Mutations in a nanobody designed against pyroglutamyl-peptidase I

Target, pyroglutamyl-peptidase I from Methylocapsa palsarum: MAERLQANLTGSSPIRILVTGFGSFPGVPQNPTARLVAALARQRARFVRLGVDLHLCVLPVTYFGAPETMEALISSLRPHAVLHFGYAVRRRAVCVETRALNHASVLRADANGSSPSRASIDEAPFVAVSALPYRRIAVSFRRAGLKSAVSIDAGDYVCNHIFLRSLMAMKTGAAGFVHIPPVRRAGQQRSALPSHRPDFETVGRAAFFAILETARSLRAAHARPPGLDPRAQGA

Starting nanobody, numbered sequentially along the chain: EVQLVESGGGLVQAGGSLRLFCAASGFTFSSYPMAWLRQAPGKRREWVALILRDGNTYYADSVKDRFTISRDNAKNTVSLQMNSLKPEDTAIYFCARTRGAKYDLWGQGTQVTVSS

The predicted pose of the binder on its target:
């Protein structure tokens, strides 16, 4: 805890965050998280002014290739945090995942038609817990007008697989995963029914503030006084 | 011996082009993603480009659409075509192998200097 990004955040250095969305997969020809990544890219100047060095990527929904891409990006960018946005067709709220499970379905194929050969993803503990402020992130979505909650079950498909691999690759545990529910299609009128899909613009605004909350948490961890920590004396 | 050796650096006028090469030896080159990084005087080393095993490429925003990373697995080389060079591209350029979430093998670097 005390050694996470504290020394790397001294002074006014920007906080580097890698944000990912995902591409198409079976049953989802247009993934709204890819569109979200594009929307966030247009906000880079605002992030810079707020001390966030934002890096963006759209990952394929694949068991083979996507983890390699994400790990190579982590080694290339050396981000202080990784935040994944995935699309969850069956969820009715924005779910901020607290953990990933070392478990995969061997029956469900990815976007390339591949499936895992075994149920265990990695030589890792059965559970890997995020060090990101997932409760505060969920609050930021609710303040933006979205139904949001924390979740302990990222599923057993590609999203959970990537999340586990990110937690393993990020030695600080500073990786998070946000599942976005179905988003209102272009031209679709708001339903009078109690449950309706959020519009994309609201999701985009909420994601912007979730990224800021992540950055604030990293800065706050840096600002905590170290007791007699020698690194504080003139590093 | 396991090594990466960069070449192709030099002095070029702003707006010009250079092509960097990186020769790999002593390991199964085709099994690894490869990257270019650079370090300007007085600055931290920064990532420039990444090429995956399957040939997919990724770029830092500062070089996107100007630089092209490529690989030749038969010759064990990765290259960086740099077009429309700017003075802020002046740096020592390093080739690196990625393994997991880190760079575990580096070349010695090649100097690129862009004059205005």
């Amino acid at each position: 805890m005390a050694e996470r990004l504290q020394a790397n955040l001294t002074g006014s250095s920007p906080i580097r965050i890698l944000v990912t969305g995902f591409g198409s997969f079976p049953g989802v020809p247009q993934n709204p998280t890819a569109r979200l990544v594009a929307a966030l890219a247009r906000q880079r100047a605002r992030f810079v002014r707020l001390g966030v060095d934002l890096h963006l990527c759209v990952l394929p929904v694949t068991y083979f290739g996507a983890p390699e891409t994400m790990e190579a990006l982590i080694s290339s960018l050396r981000p202080h945090a990784v935040l994944h946005f995935g699309y969850a067709v069956r969820r009715r709220a924005v779910c901020v995942e607290t953990r990933a499970l070392n478990h995969a379905s061997v029956l469900r194929a990815d976007a390339n038609g591949s499936s895992p050969s075994r149920a265990s993803i990695d030589e890792a503990p059965f559970v890997a817990v995020s060090a990101l402020p997932y409760r505060r992130i969920a609050v930021s979505f609710r303040r933006a007008g979205l139904k949001s909650a924390v979740s302990i079950d990222a599923g057993d498909y590609v999203c959970n697989h990537i999340f586990l691999r990110s937690l393993m690759a990020m030695k600080t545990g500073a990786a998070g995963f946000v599942h976005i529910p179905p988003v209102r299609r272009a031209g679709q009128q708001r339903s009078a029914l109690p449950s309706h899909r959020p519009d994309f613009e609201t999701v985009g605004r909420a994601a912007f503030f979730a990224i800021l909350e992540t950055a604030r948490s990293l800065r706050a961890a840096h600002a905590r006084p170290p007791g007699l920590d020698p690194r504080a004396q003139g590093a | 011996e396991v090594q990466l050796v960069e070449s192709g650096g030099g002095l070029v006028q702003a707006g010009g082009s250079l092509r960097l090469f990186c020769a790999a030896s002593g390991f199964t080159f085709s099994s690894y993603p490869m990257a270019w990084l650079r370090q300007a005087p007085g600055k931290r080393r920064e990532w420039v480009a990444l090429i995956l095993r399957d040939g997919n490429t990724y770029y830092a925003d500062s070089v996107k659409d100007r630089f092209t990373i490529s690989r030749d697995n038969a010759k064990n080389t990765v290259s960086l075509q740099m077009n429309s060079l700017k003075p802020e591209d002046t740096a020592i350029y390093f080739c690196a192998r990625t393994r997991g979430a880190k760079y575990d093998l580096w070349g010695q670097g090649t100097q690129v200097t862009v004059s205005s």

All structures and effects on binding described here come from computation, not experiment.

1. L50M is computed to be strongly unfavorable relative to the starting nanobody, which remains the template (the best design so far). The binder's L50, in CDR2, rests against A72 and L73 on a target helix. Methionine yields no reliable binding mode, suggesting that a longer, more flexible chain suits this hydrophobic patch poorly.

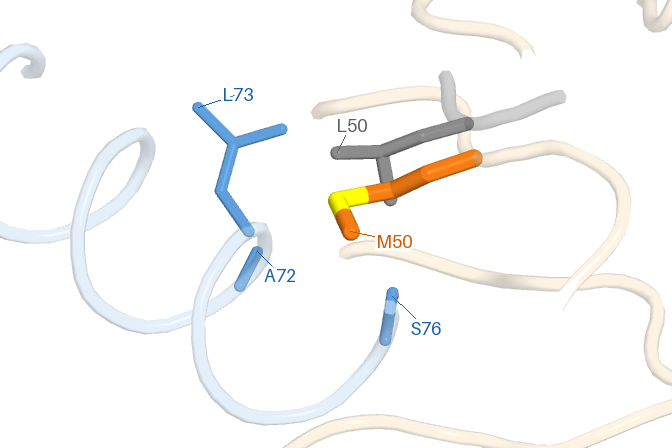
L50M near target A72, L73 and S76, with the old side chain in gray, the new one in orange and target residues in blue. In every panel, a dashed line is a polar contact in that particular model; the discussion ignores those that don't recur across predictions.

2. With L52G/Y58R, predicted binding is much weaker. In the template, these CDR2 residues lie against target T69 and L73, respectively. The design has no convincing placement; stripping one side chain and putting a charge beside a leucine could each contribute.

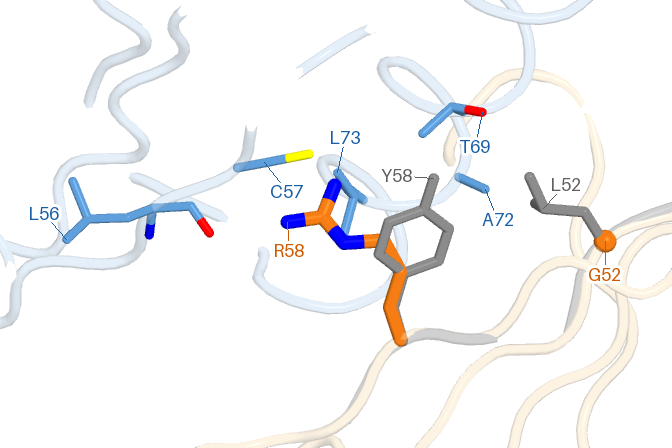
L52G/Y58R overlaid on the template's pose, near target T69, A72 and L73.

3. Y103G ranks far lower. The binder's Y103, in CDR3, hydrogen-bonds to target S76, whereas the glycine design finds no dependable orientation. Glycine removes that side chain and may also loosen the loop.

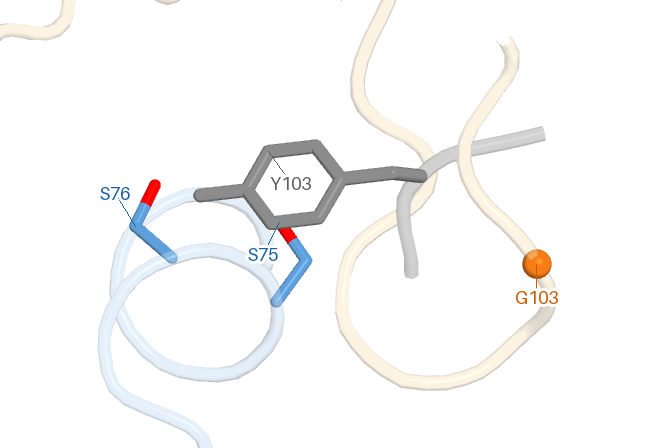
Y103G overlaid on the template's pose, beside target S75 and S76.

4. T98V/G100I is much less likely to bind, by the model. In the template's CDR3, T98 grazes target A72 and S75, and G100 grazes target E71. No well-defined complex emerges. Added hydrophobic character may suit this partly polar surface poorly, but neither mutation is isolated.

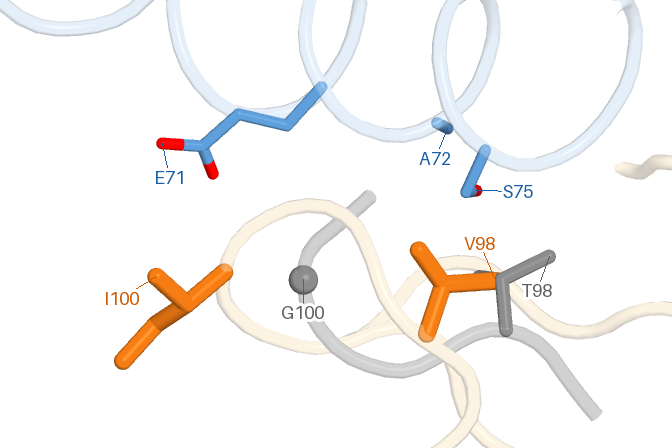
T98V/G100I with target E71, A72 and S75.

5. T98S is predicted to be harmless, though no improvement, and is not retained. Serine keeps the light contact with target A72 and loses the one with S75. The threonine methyl group appears dispensable here.

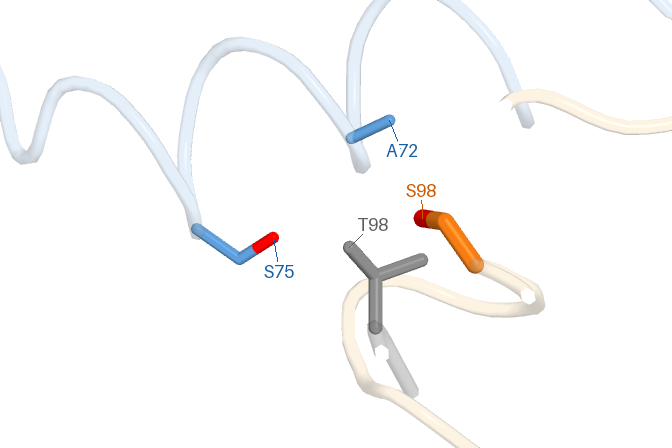
T98S beside target A72 and S75.

6. G100R/Y103Q leaves predicted binding about the same, and the template is unchanged. The binder shifts, and R100, replacing a marginal contact, forms salt bridges with target E71 and D122 but approaches the like-charged R165. Binder Q103 keeps a hydrogen bond to target S76, lies against S75 and bonds to its backbone. Repulsion may offset these gains.

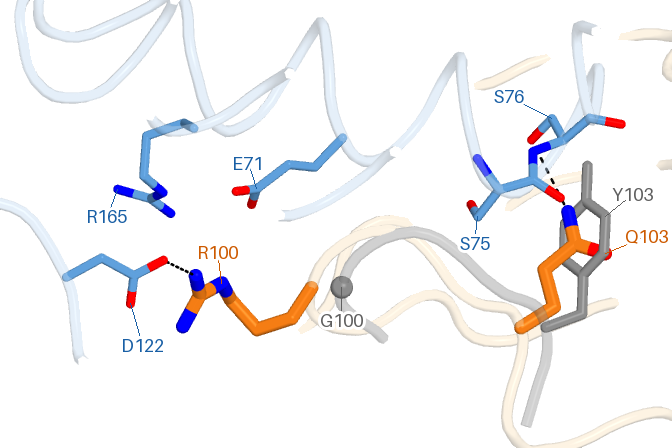
G100R/Y103Q among target E71, S75, S76, D122 and R165.

7. Y58I/A101I is predicted to be very harmful. The template's Y58 leans on target L73, while its CDR3 residue A101 only brushes target E71, S75 and A169. The model cannot place this design with confidence. Losing the aromatic ring and crowding the loop are both plausible causes.

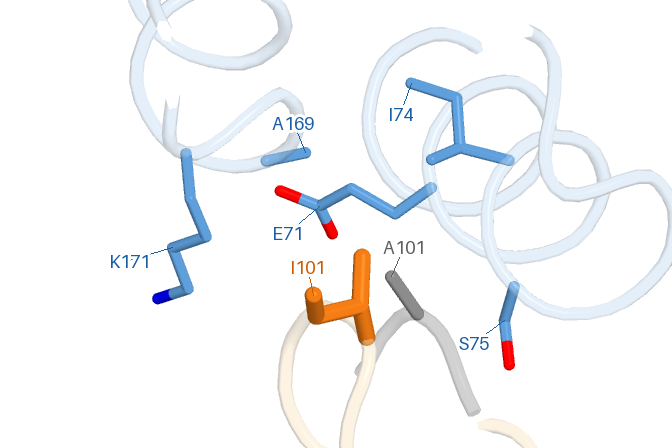
A101I near target E71, S75 and A169.

8. For Y58T, predicted binding is far weaker. The tyrosine's contact with target L73 gives way to an uncertain binding mode. This single mutation suggests that the broad aromatic side chain matters, consistent with the designs carrying arginine or isoleucine here.

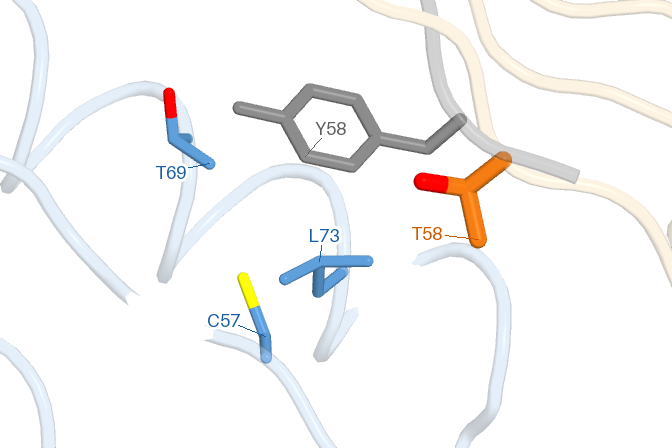
Y58T near target C57, T69 and L73.

9. L50F/K102S ranks far below the template. It alters the leucine seated on target A72 and L73, along with a CDR3 lysine that only skims target S75. No credible pose results, and this pair alone cannot show which mutation is responsible.

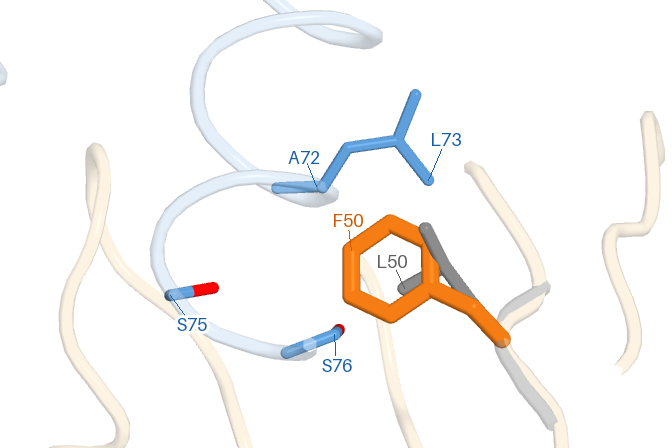
L50F overlaid on the template's pose, near target A72, L73, S75 and S76.

10. L50F alone is computed to be highly unfavorable. Phenylalanine offers no reliable replacement for the leucine's packing on target A72 and L73, so it suffices to explain the previous result. With methionine also disfavored, the site appears to select for shape as well as hydrophobicity.

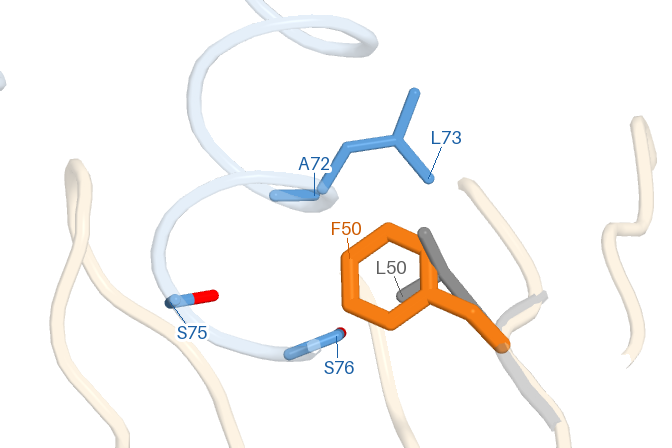
The single mutation L50F superimposed on the template's pose, with target A72, L73, S75 and S76.

11. L52I/Y59F ranks higher and becomes the template. Both positions are in CDR2. Isoleucine sits against target T69, as leucine did, and neither residue at binder position 59 makes a lasting target contact. A better fit from the beta-branched isoleucine is possible, but the contacts neither explain the gain nor assign it to one mutation.

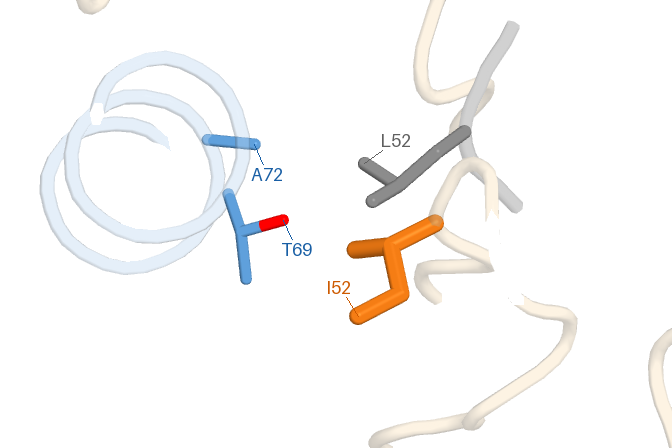
L52I beside target T69 and A72.

12. P33T/G100F is far less likely to bind, by the model. The template's P33, in CDR1, sits on target A72, and its G100 lies at the interface edge. The design has no trustworthy placement. Loss of the rigid proline or addition of a ring near charged target residues could be responsible; bulk alone is a doubtful explanation, since a design with R100 was tolerated.

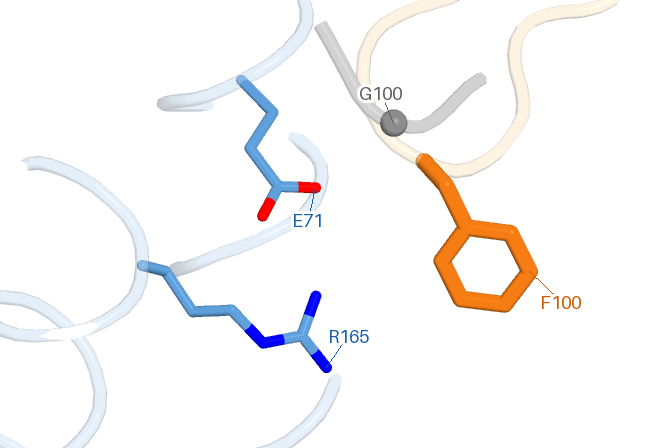
G100F near target E71 and R165.

13. With I52D/Y103R, predicted binding is much weaker. Binder D52 trades packing on target T69 for a hydrogen bond. The template's Y103 hydrogen-bonds to target S76 and the S75 backbone; R103 keeps only the backbone bond, lies against both serines and approaches the like-charged target R78. The binder shifts, gaining framework packing on the helix, but its Y58 leaves target L73 and its R44 nears target R16. Repulsion and lost CDR2 packing probably outweigh the gains.

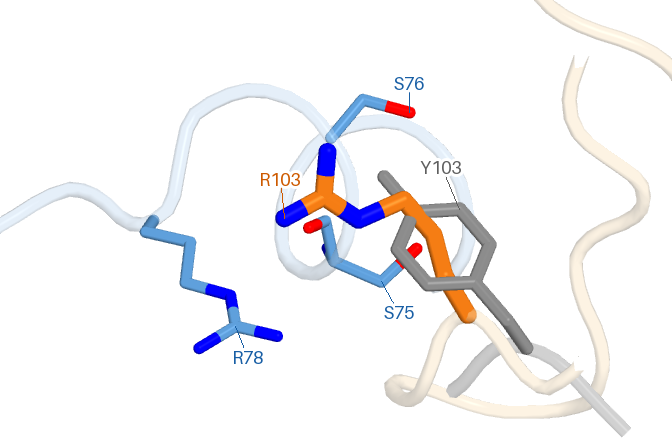
Y103R with target S75, S76 and R78.

14. Y103Q is computed to be strongly favorable and is carried forward. Glutamine gives up the tyrosine's hydrogen bonds to target S75 and S76 and has no persistent target contact. Instead, the binder repositions: its Y58 gains packing on target L77 and a hydrogen bond to the backbone of strand residue L56, and its framework D61 forms a salt bridge with target R16. Binder P33 and A101 lose their packing on target A72 and A169. The benefit therefore seems indirect. Glycine's result shows that merely removing tyrosine is insufficient, and design 6 differs in both R100 and its template.

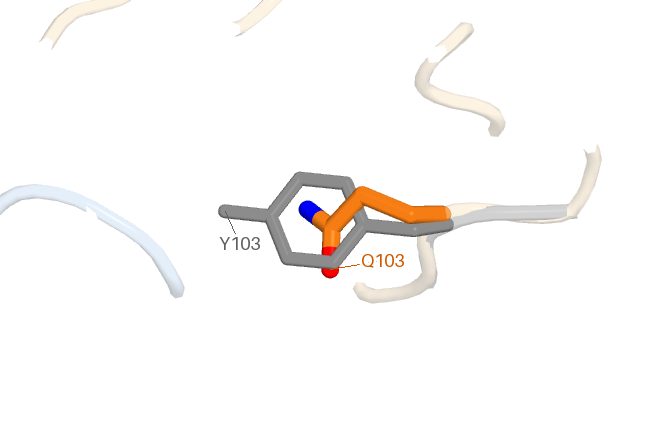
Y103Q with the earlier binder overlaid on the new pose, where no target residue is close enough to be drawn.

15. R53Q is predicted to be helpful and is retained. The binder's R53, in CDR2, has no consistent target contact, whereas the shorter, neutral glutamine hydrogen-bonds to target T69. This bond may account for the gain, although a salt bridge from binder K64 to target D53 and a backbone hydrogen bond from binder A101 to target S75 are lost.

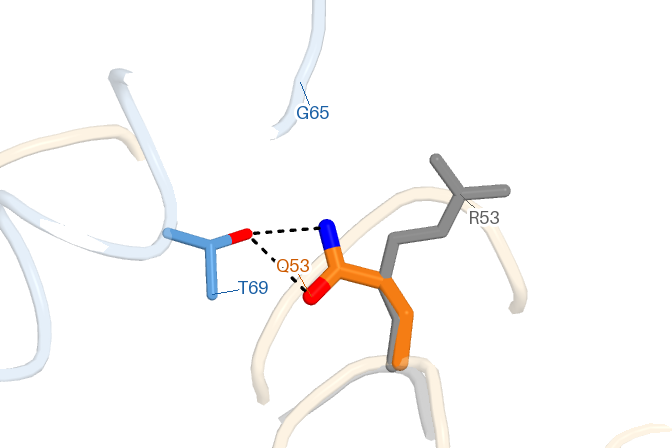
R53Q near target G65 and T69.

The best design overall carries L52I/R53Q/Y59F/Y103Q, ranks far above the start and has a confidently predicted interface: EVQLVESGGGLVQAGGSLRLFCAASGFTFSSYPMAWLRQAPGKRREWVALIIQDGNTYFADSVKDRFTISRDNAKNTVSLQMNSLKPEDTAIYFCARTRGAKQDLWGQGTQVTVSS

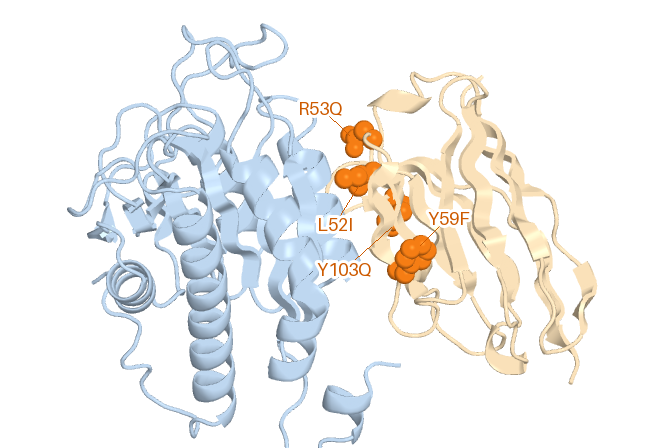
The final complex, with the target in pale blue, the binder in pale orange and side chains that differ from the start as orange spheres.

The predictions favor a binder that covers the target helix from T69 to L77 with well-fitted hydrophobic side chains: framework W47 on target S76 and L77, L50 on A72 and L73, I52 on T69, and aromatic Y58 on L73 and L77. Polar contacts border this patch. Binder Q53 bonds to target T69, Y58 reaches the target L56 backbone, and D61 pairs with target R16 despite the nearby like-charged D53. In CDR3, small residues lie against target A72, T98 by packing and G100 through a backbone hydrogen bond, while glutamine is preferred at 103 even without steady contact.

The predictions disfavor methionine or phenylalanine at binder position 50, loss of the ring at 58, and glycine at 103. Designs with glycine or aspartate at 52, or bulky hydrophobic residues at 100 or 101, also rank poorly, though these occur only in paired mutations. New charges near like-charged target residues warrant caution, and added salt bridges alone do not ensure stronger predicted binding.